Q: The target is a DUF302 domain-containing protein from an unclassified Salinisphaera, possibly just one domain of it, and the binder is an 86-residue minibinder.

Target sequence: MSQSATQRKRLPAGALTRALLSVVLATAVTACTQDPSAADLRYARSTDKPVADVMIDLELAITQENFAITARNNLGDPIRRRGHPDFPDAYIVSFCNLEYARRAIDIDPALMVYMPCKVTVLAQGETVLIQTYLLPEALAAEGAVGFAREVNSILRGIVDFAASGD

Starting design: PPSFLKDMENYDPRDIQELFRLLAEARRAGGIDPETKKQIREVVKRLMPSSAGDEEDVQRFLSPFFQFAMGADEAERAFFYSPYDQ

This is the structural model for those sequences.
Amino acid sequence: MSQSATQRKRLPAGALTRALLSVVLATAVTACTQDPSAADLRYARSTDKPVADVMIDLELAITQENFAITARNNLGDPIRRRGHPDFPDAYIVSFCNLEYARRAIDIDPALMVYMPCKVTVLAQGETVLIQTYLLPEALAAEGAVGFAREVNSILRGIVDFAASGD
Amino acid sequence: PPSFLKDMENYDPRDIQELFRLLAEARRAGGIDPETKKQIREVVKRLMPSSAGDEEDVQRFLSPFFQFAMGADEAERAFFYSPYDQ
């Protein structure tokens, strides 16, 4: 009586439940390990050049692409004056081109939330970090993907020029 | 006249002329090679003495100057560097 009930597949039911949980967990782990670059719109470079050299090269890179600088924010100085004397040099440079802005708005008004374009510059000990935020390329509007790729190619070039050595 | 032109009166005219020459050469060549980039930076450093007070004010001088010399679109300059812009 007892052996037939014990042999009636409690192990198989438990094994099937564990196998299903293992498959679900493995699938979830695989989904969580998606390529970070596909979800990360940040484009960054580091250089050994001094911050002053980076800032000059950055302004030149922006203007040679026919962009106008609309704002320069020195974060480092004010933060140091607020009682953080060791805070590193940090800048945000904002820039715009009216024809690119017009095209973006005509193609997909949602792109306005990414305006103006910005590049950040942060001293990190012996190196300087130069970053921008790219436009998303997963867009439904007709022509938006091609436009975003065009602008992103320019933004990468600006960062690369600012970071490059002599 | 744009304010950056008045600021040019305080600088060695040979450095201003050299900066214009380098920027015009870069524009004519369709880009800036590494040696020209270095030369532009060295001239800019001579124009921006380290004791000149607020470096942000000096940098504000240089961006309009680069755009003027690099041939930035007149509409871009009028929009962003108009005396009525904040």

How does the binder sit?

A: Its third and fourth helices lie against a target helix carrying Ile56, Leu60 and several acidic residues. Binder Ile32, Ile40, Val44 and Phe66 supply hydrophobic contacts, while Lys37, Arg41 and Lys45 pair with target aspartates. The fifth helix reaches toward target Leu98. All structures and outcomes here are model predictions, untested by experiment.

Q: The first round is K37Y+R41Y. What do the old residues touch?

A: Binder Lys37 forms a salt bridge with target Asp57, rests on Phe161 and hydrogen-bonds to Ser164. Binder Arg41 pairs with target Asp53, Asp57 and Asp166 and leans on Ile56. The variant scores far below the starting design, our initial reference, and has no reliable pose. Removing positive charge from an acidic patch is a likely cause, though the substitutions cannot be judged separately.

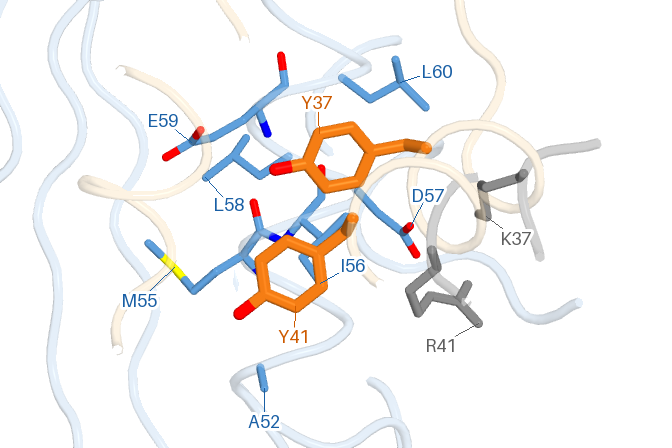
K37Y+R41Y overlaid on the earlier pose near target Ile56, Asp57 and Leu60, with old side chains gray, new ones orange and target residues blue. Here and below, any dashes link polar atoms that lie close in one sampled model; a bond that most other predictions lack is treated as absent in the text.

Q: What about K37Y+V44L?

A: Along with Lys37, this replaces binder Val44, which contacts target Ile56. The result is a large predicted loss, with the binder's placement uncertain. Tyrosine may fit poorly at 37, or leucine may crowd Ile56.

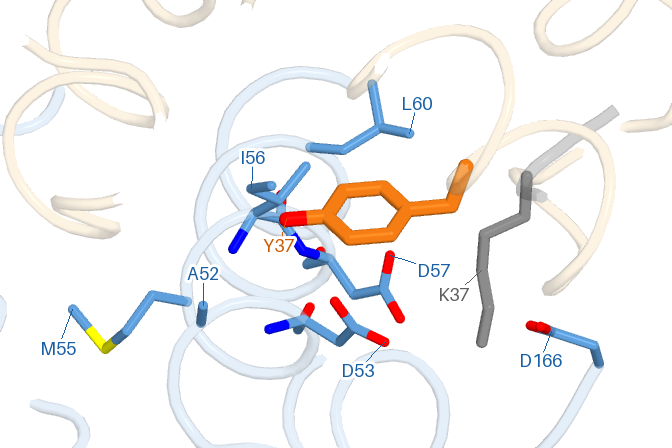
K37Y overlaid on the earlier pose, near target Asp57, Leu60 and Asp166.

Q: And R41L alone?

A: Arg41 is the binder residue reaching target Asp53, Asp57 and Asp166. With leucine there, the design is predicted to bind far worse and cannot be placed with confidence. Leucine could cover target Ile56 but cannot pair with carboxylates, which suggests that hydrophobic contact is not enough here.

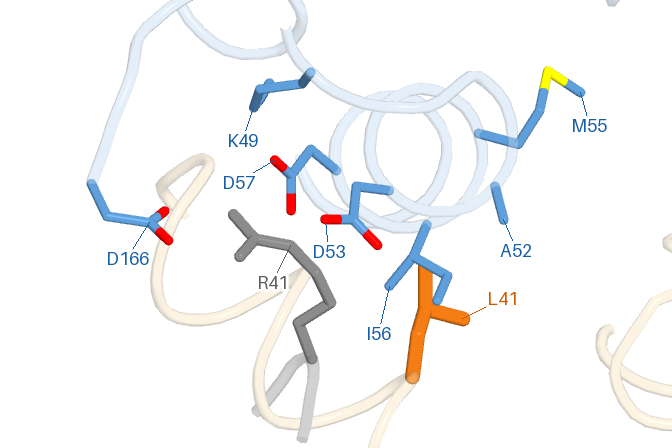
R41L overlaid on the earlier pose, near target Asp53, Ile56, Asp57 and Asp166.

Q: How does I40M+F66V fare?

A: Binder Ile40 touches target Leu60, and binder Phe66 lies over Glu59, Leu60 and Thr63. The pair scores below the reference, without a dependable pose. Valine may be too short to reach Leu60 and is a poor helix former, but the methionine could also be responsible.

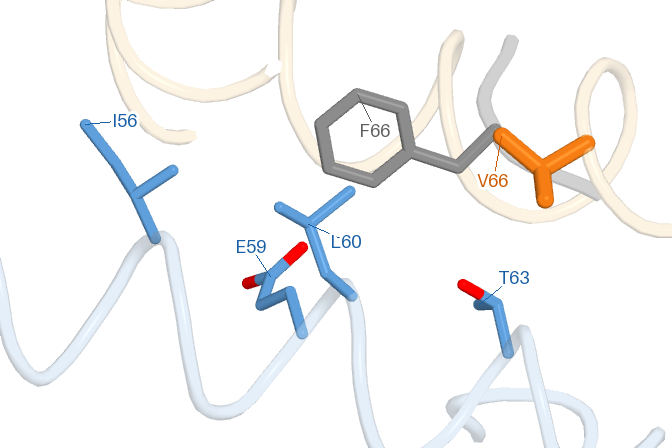
F66V beside target Ile56, Glu59, Leu60 and Thr63.

Q: What does R41V do?

A: It trades the arginine facing the target's aspartates for a small, branched side chain. The predicted loss is large and the pose unresolved. As with leucine, the missing salt bridges probably matter.

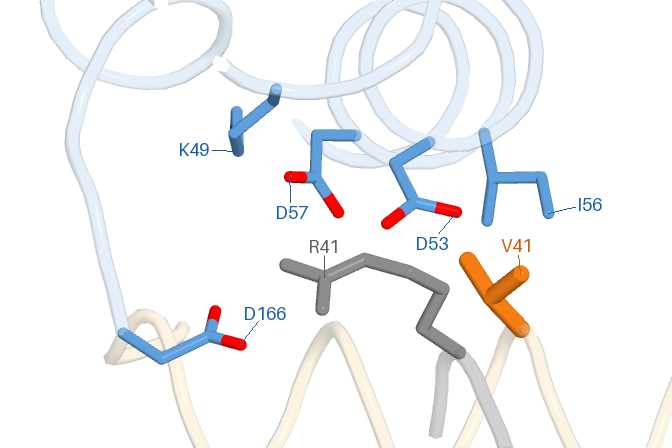
R41V overlaid on the earlier pose, near target Asp53, Asp57 and Asp166.

Q: Next is K37Q.

A: Binder Lys37 has the salt bridge to target Asp57, plus contacts with Phe161 and Ser164. Glutamine scores level with the reference and is not adopted. It hydrogen-bonds to Asp57 and Ser164 and still rests on Phe161, so a long polar side chain seems sufficient here, even without charge.

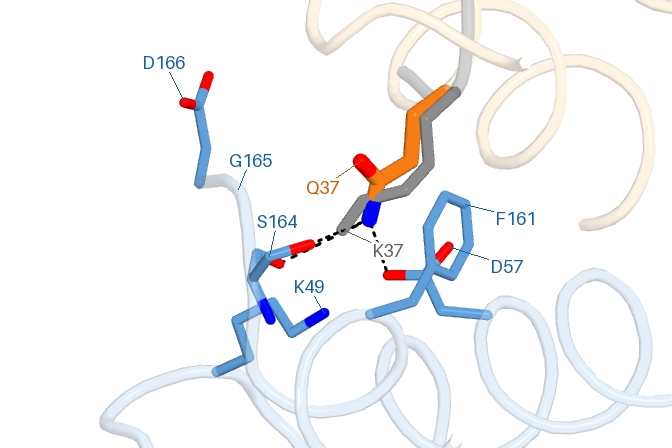
K37Q among target Asp57, Phe161 and Ser164.

Q: And R41S?

A: This puts a small polar residue where arginine meets the target's aspartates and Ile56. It scores below the reference, though less severely than leucine or valine, and its pose is uncertain. Serine presumably lacks both the reach and the charge to link those aspartates.

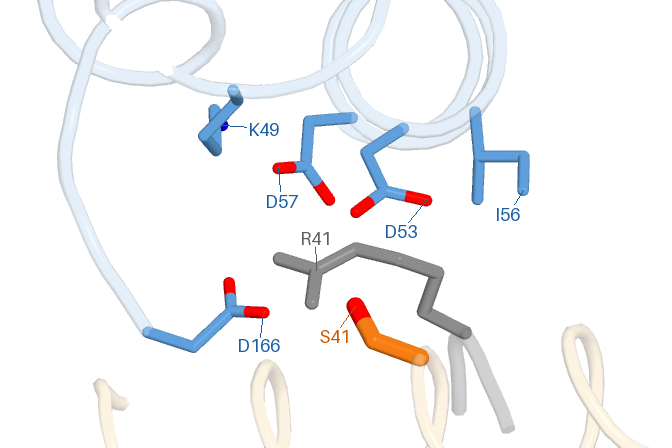
R41S near target Asp53, Ile56, Asp57 and Asp166.

Q: What happens with Q59W?

A: Binder Gln59, on the fourth helix, touches only target Arg72. The variant is predicted to bind better and becomes the reference. Trp59 keeps that contact and extends to target Ile56 and Glu59, although binder Ile32 and Lys37 lose some contact elsewhere. The broad indole ring probably helps by covering more surface, and aromatic rings sit well against arginine.

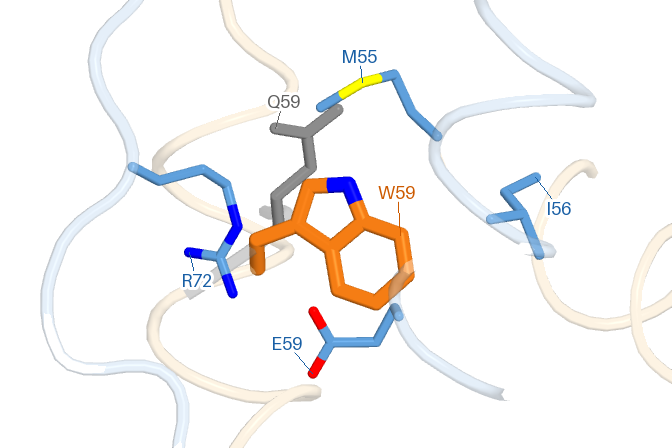
Q59W beside target Ile56, Glu59 and Arg72.

Q: Now R41W+G53R.

A: Binder Arg41 faces the acidic patch, while binder Gly53 only grazes target Asp77. The variant scores far below the reference and finds no trustworthy pose. Losing Arg41 could explain this, given the single substitutions there, so little can be said about arginine at 53.

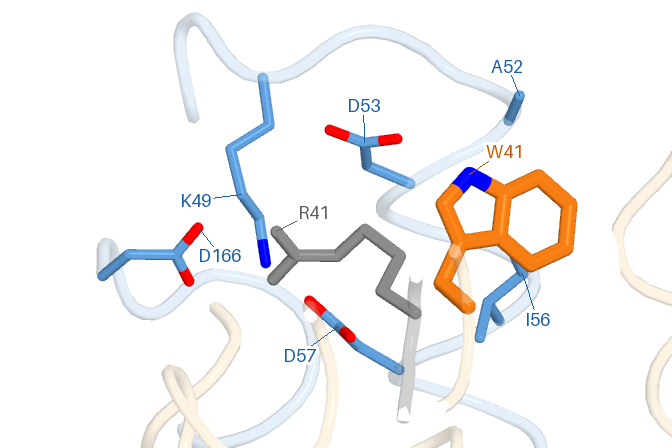
R41W overlaid on the earlier pose, near target Asp53, Ile56, Asp57 and Asp166.

Q: What about F66M?

A: The binder's phenylalanine spans target Glu59, Leu60 and Thr63. Methionine brings a predicted gain and joins Trp59 in the reference. Met66 itself touches only Leu60, while binder Ile32 regains target Gln64 and Lys37 recovers a hydrogen bond to the Phe161 backbone; a few peripheral contacts disappear. A long, flexible side chain may let the helices settle more comfortably while still reaching Leu60.

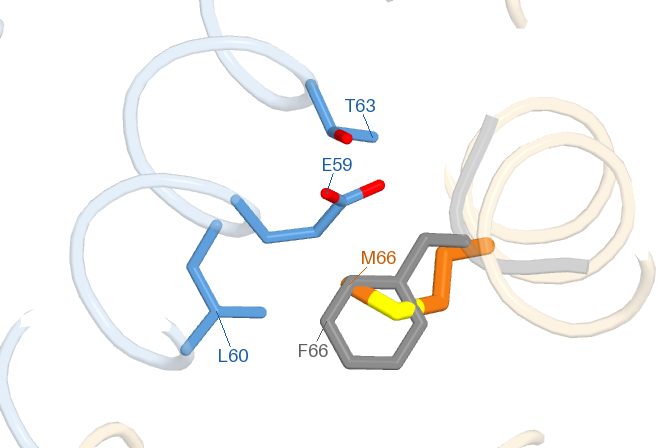
F66M beside target Glu59, Leu60 and Thr63.

Q: How does K37R compare?

A: Binder Lys37 engages target Asp57, Phe161 and Ser164. With arginine the prediction is essentially unchanged, so lysine stays. Arg37 keeps those partners and adds target Asp166 and the Gly165 backbone, but binder Ser63 loses its hydrogen bond to target Arg72. The gains and losses may cancel.

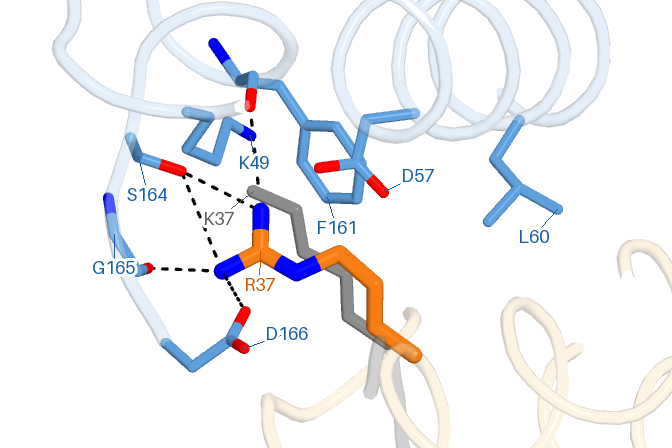
K37R among target Asp57, Phe161, Ser164, Gly165 and Asp166.

Q: And K37R+F80Y?

A: The added substitution replaces binder Phe80, which lies against target Ala68, Thr70, Cys96 and Leu98. The pair scores about the same as the reference and is set aside. Tyr80 keeps those contacts except Leu98, and Arg37 pairs with target Asp166 but no longer with Asp57. Since K37R alone is also neutral, the extra hydroxyl appears to matter little.

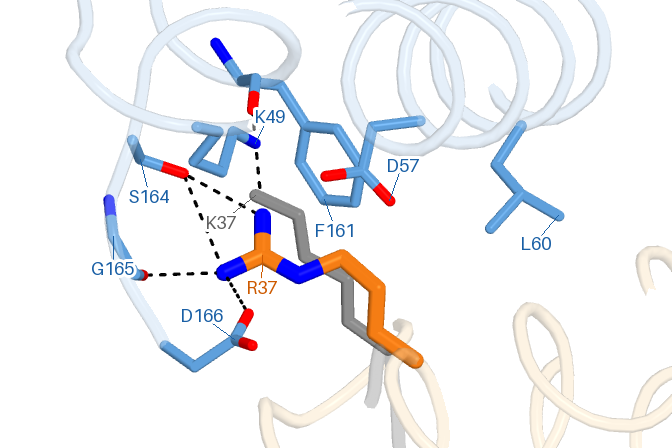
K37R near target Asp57, Phe161 and Asp166.

Q: What comes of E56Y+D73S?

A: In the reference, binder Glu56 forms a salt bridge with target Arg72, and binder Asp73 only brushes Asn66. The variant is predicted to bind worse. Tyr56 makes no lasting target contact, while Ser73 remains marginal. The lost salt bridge is the likelier cause, though neither substitution is tried alone.

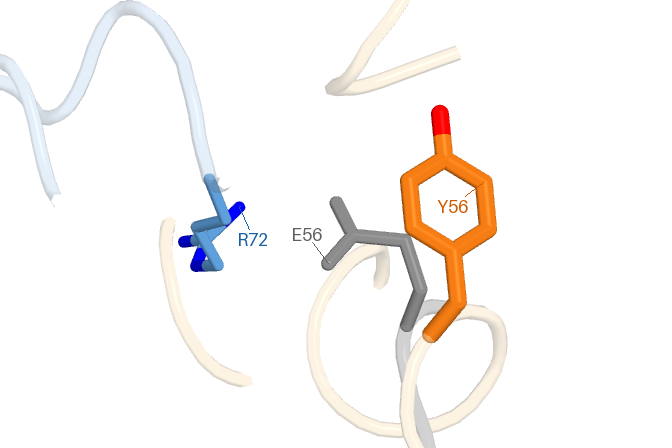
E56Y near target Arg72.

Q: And E76Y?

A: Binder Glu76, on the fifth helix, touches target Asn97 and Leu98 and hydrogen-bonds to the Leu98 backbone. Tyrosine gives a large predicted loss and no convincing pose. The bulky ring may be hard to accommodate, but without a pose the cause remains unclear.

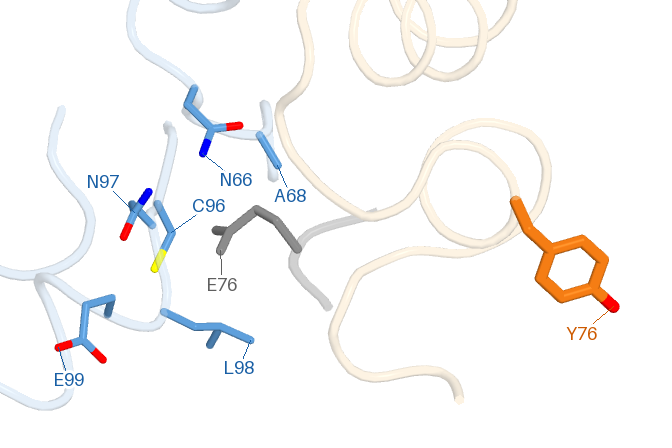
E76Y overlaid on the earlier pose, near target Cys96, Asn97 and Leu98.

Q: What about L23K?

A: Binder Leu23, on the second helix, makes only glancing contact with target Leu60. The variant scores far below the reference. Lys23 has no stable target contact, and the small shifts elsewhere do not explain the drop. Leu23 may support the binder's hydrophobic core, where a charge would be costly.

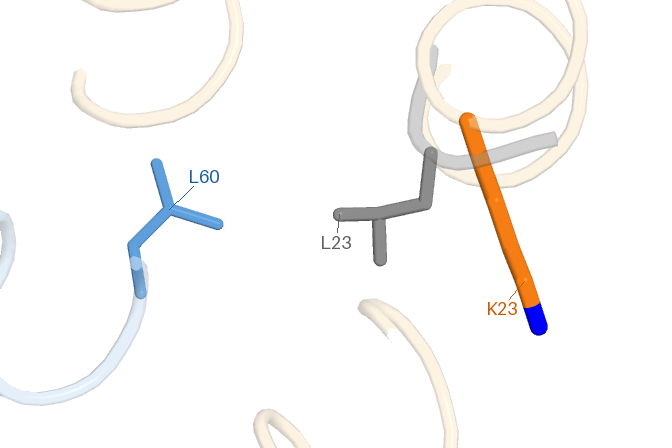
L23K near target Leu60.

Q: How does M70Y+F79Y do?

A: Binder Met70 lies against target Thr63 and Gln64, and binder Phe79 against Leu98. Together the substitutions score above the reference, and both are carried forward. Tyr70 keeps the same partners, and the backbone of binder Ile32 gains a hydrogen bond to Gln64. Tyr79 has no consistent target contact, and binder Glu76 lets go of Asn97 and Leu98. A ring may cover Thr63 and Gln64 better, but neither substitution can be credited alone.

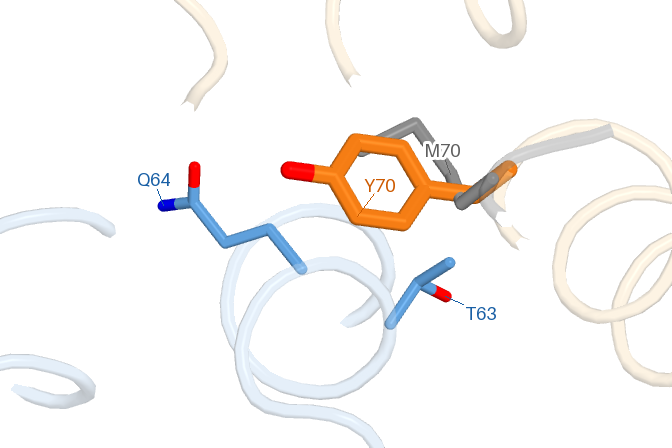
M70Y beside target Thr63 and Gln64.

Q: And G71I?

A: Binder Gly71 has no regular contact with the target. Isoleucine there is predicted to bind worse. Ile71 touches target Asn66, and binder Gln67 gains a hydrogen bond to it, but Tyr70 loses Thr63. The added bulk may shift the end of the fourth helix out of a better position.

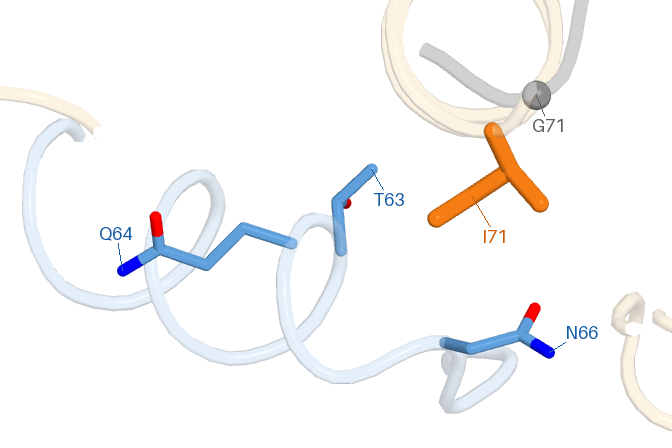
G71I near target Thr63, Gln64 and Asn66.

Q: Which design comes out best overall?

A: The one carrying Q59W+F66M+M70Y+F79Y. It scores far above the start, and its interface is predicted with confidence.

Final design: PPSFLKDMENYDPRDIQELFRLLAEARRAGGIDPETKKQIREVVKRLMPSSAGDEEDVWRFLSPFMQFAYGADEAERAYFYSPYDQ

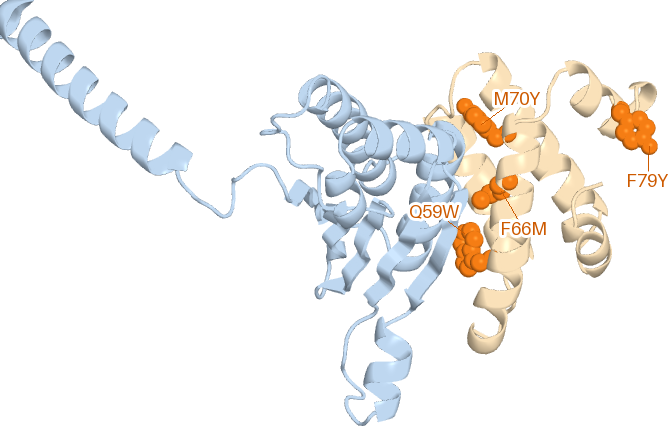
The final complex, with the target pale blue, the binder pale orange and side chains that differ from the start as orange spheres.

Q: What does this target want from a binder?

A: The predictions favor positive charge facing target Asp53, Asp57 and Asp166. Binder Arg41 matters most clearly, since every replacement tried scores lower, and Lys45 adds a salt bridge to Asp53. Position 37 accepts lysine, arginine or glutamine, all long enough to rest on target Phe161 and hydrogen-bond to Ser164.

They also favor hydrophobic cover for target Ile56 and Leu60, supplied by binder Ile32, Ile40, Val44, Trp59 and a flexible Met66. Target Arg72 is met by the Trp59 ring, the acidic Glu56 and a hydrogen bond from Ser63, while binder Tyr70 covers target Thr63 and Gln64.

The predictions argue against replacing Arg41, putting lysine at 23, or adding bulk at 71 or 76. Tyrosine at 37 or 56 and valine at 66 are suspect too, though they appear only in paired substitutions. Extra contacts alone do not guarantee a predicted gain.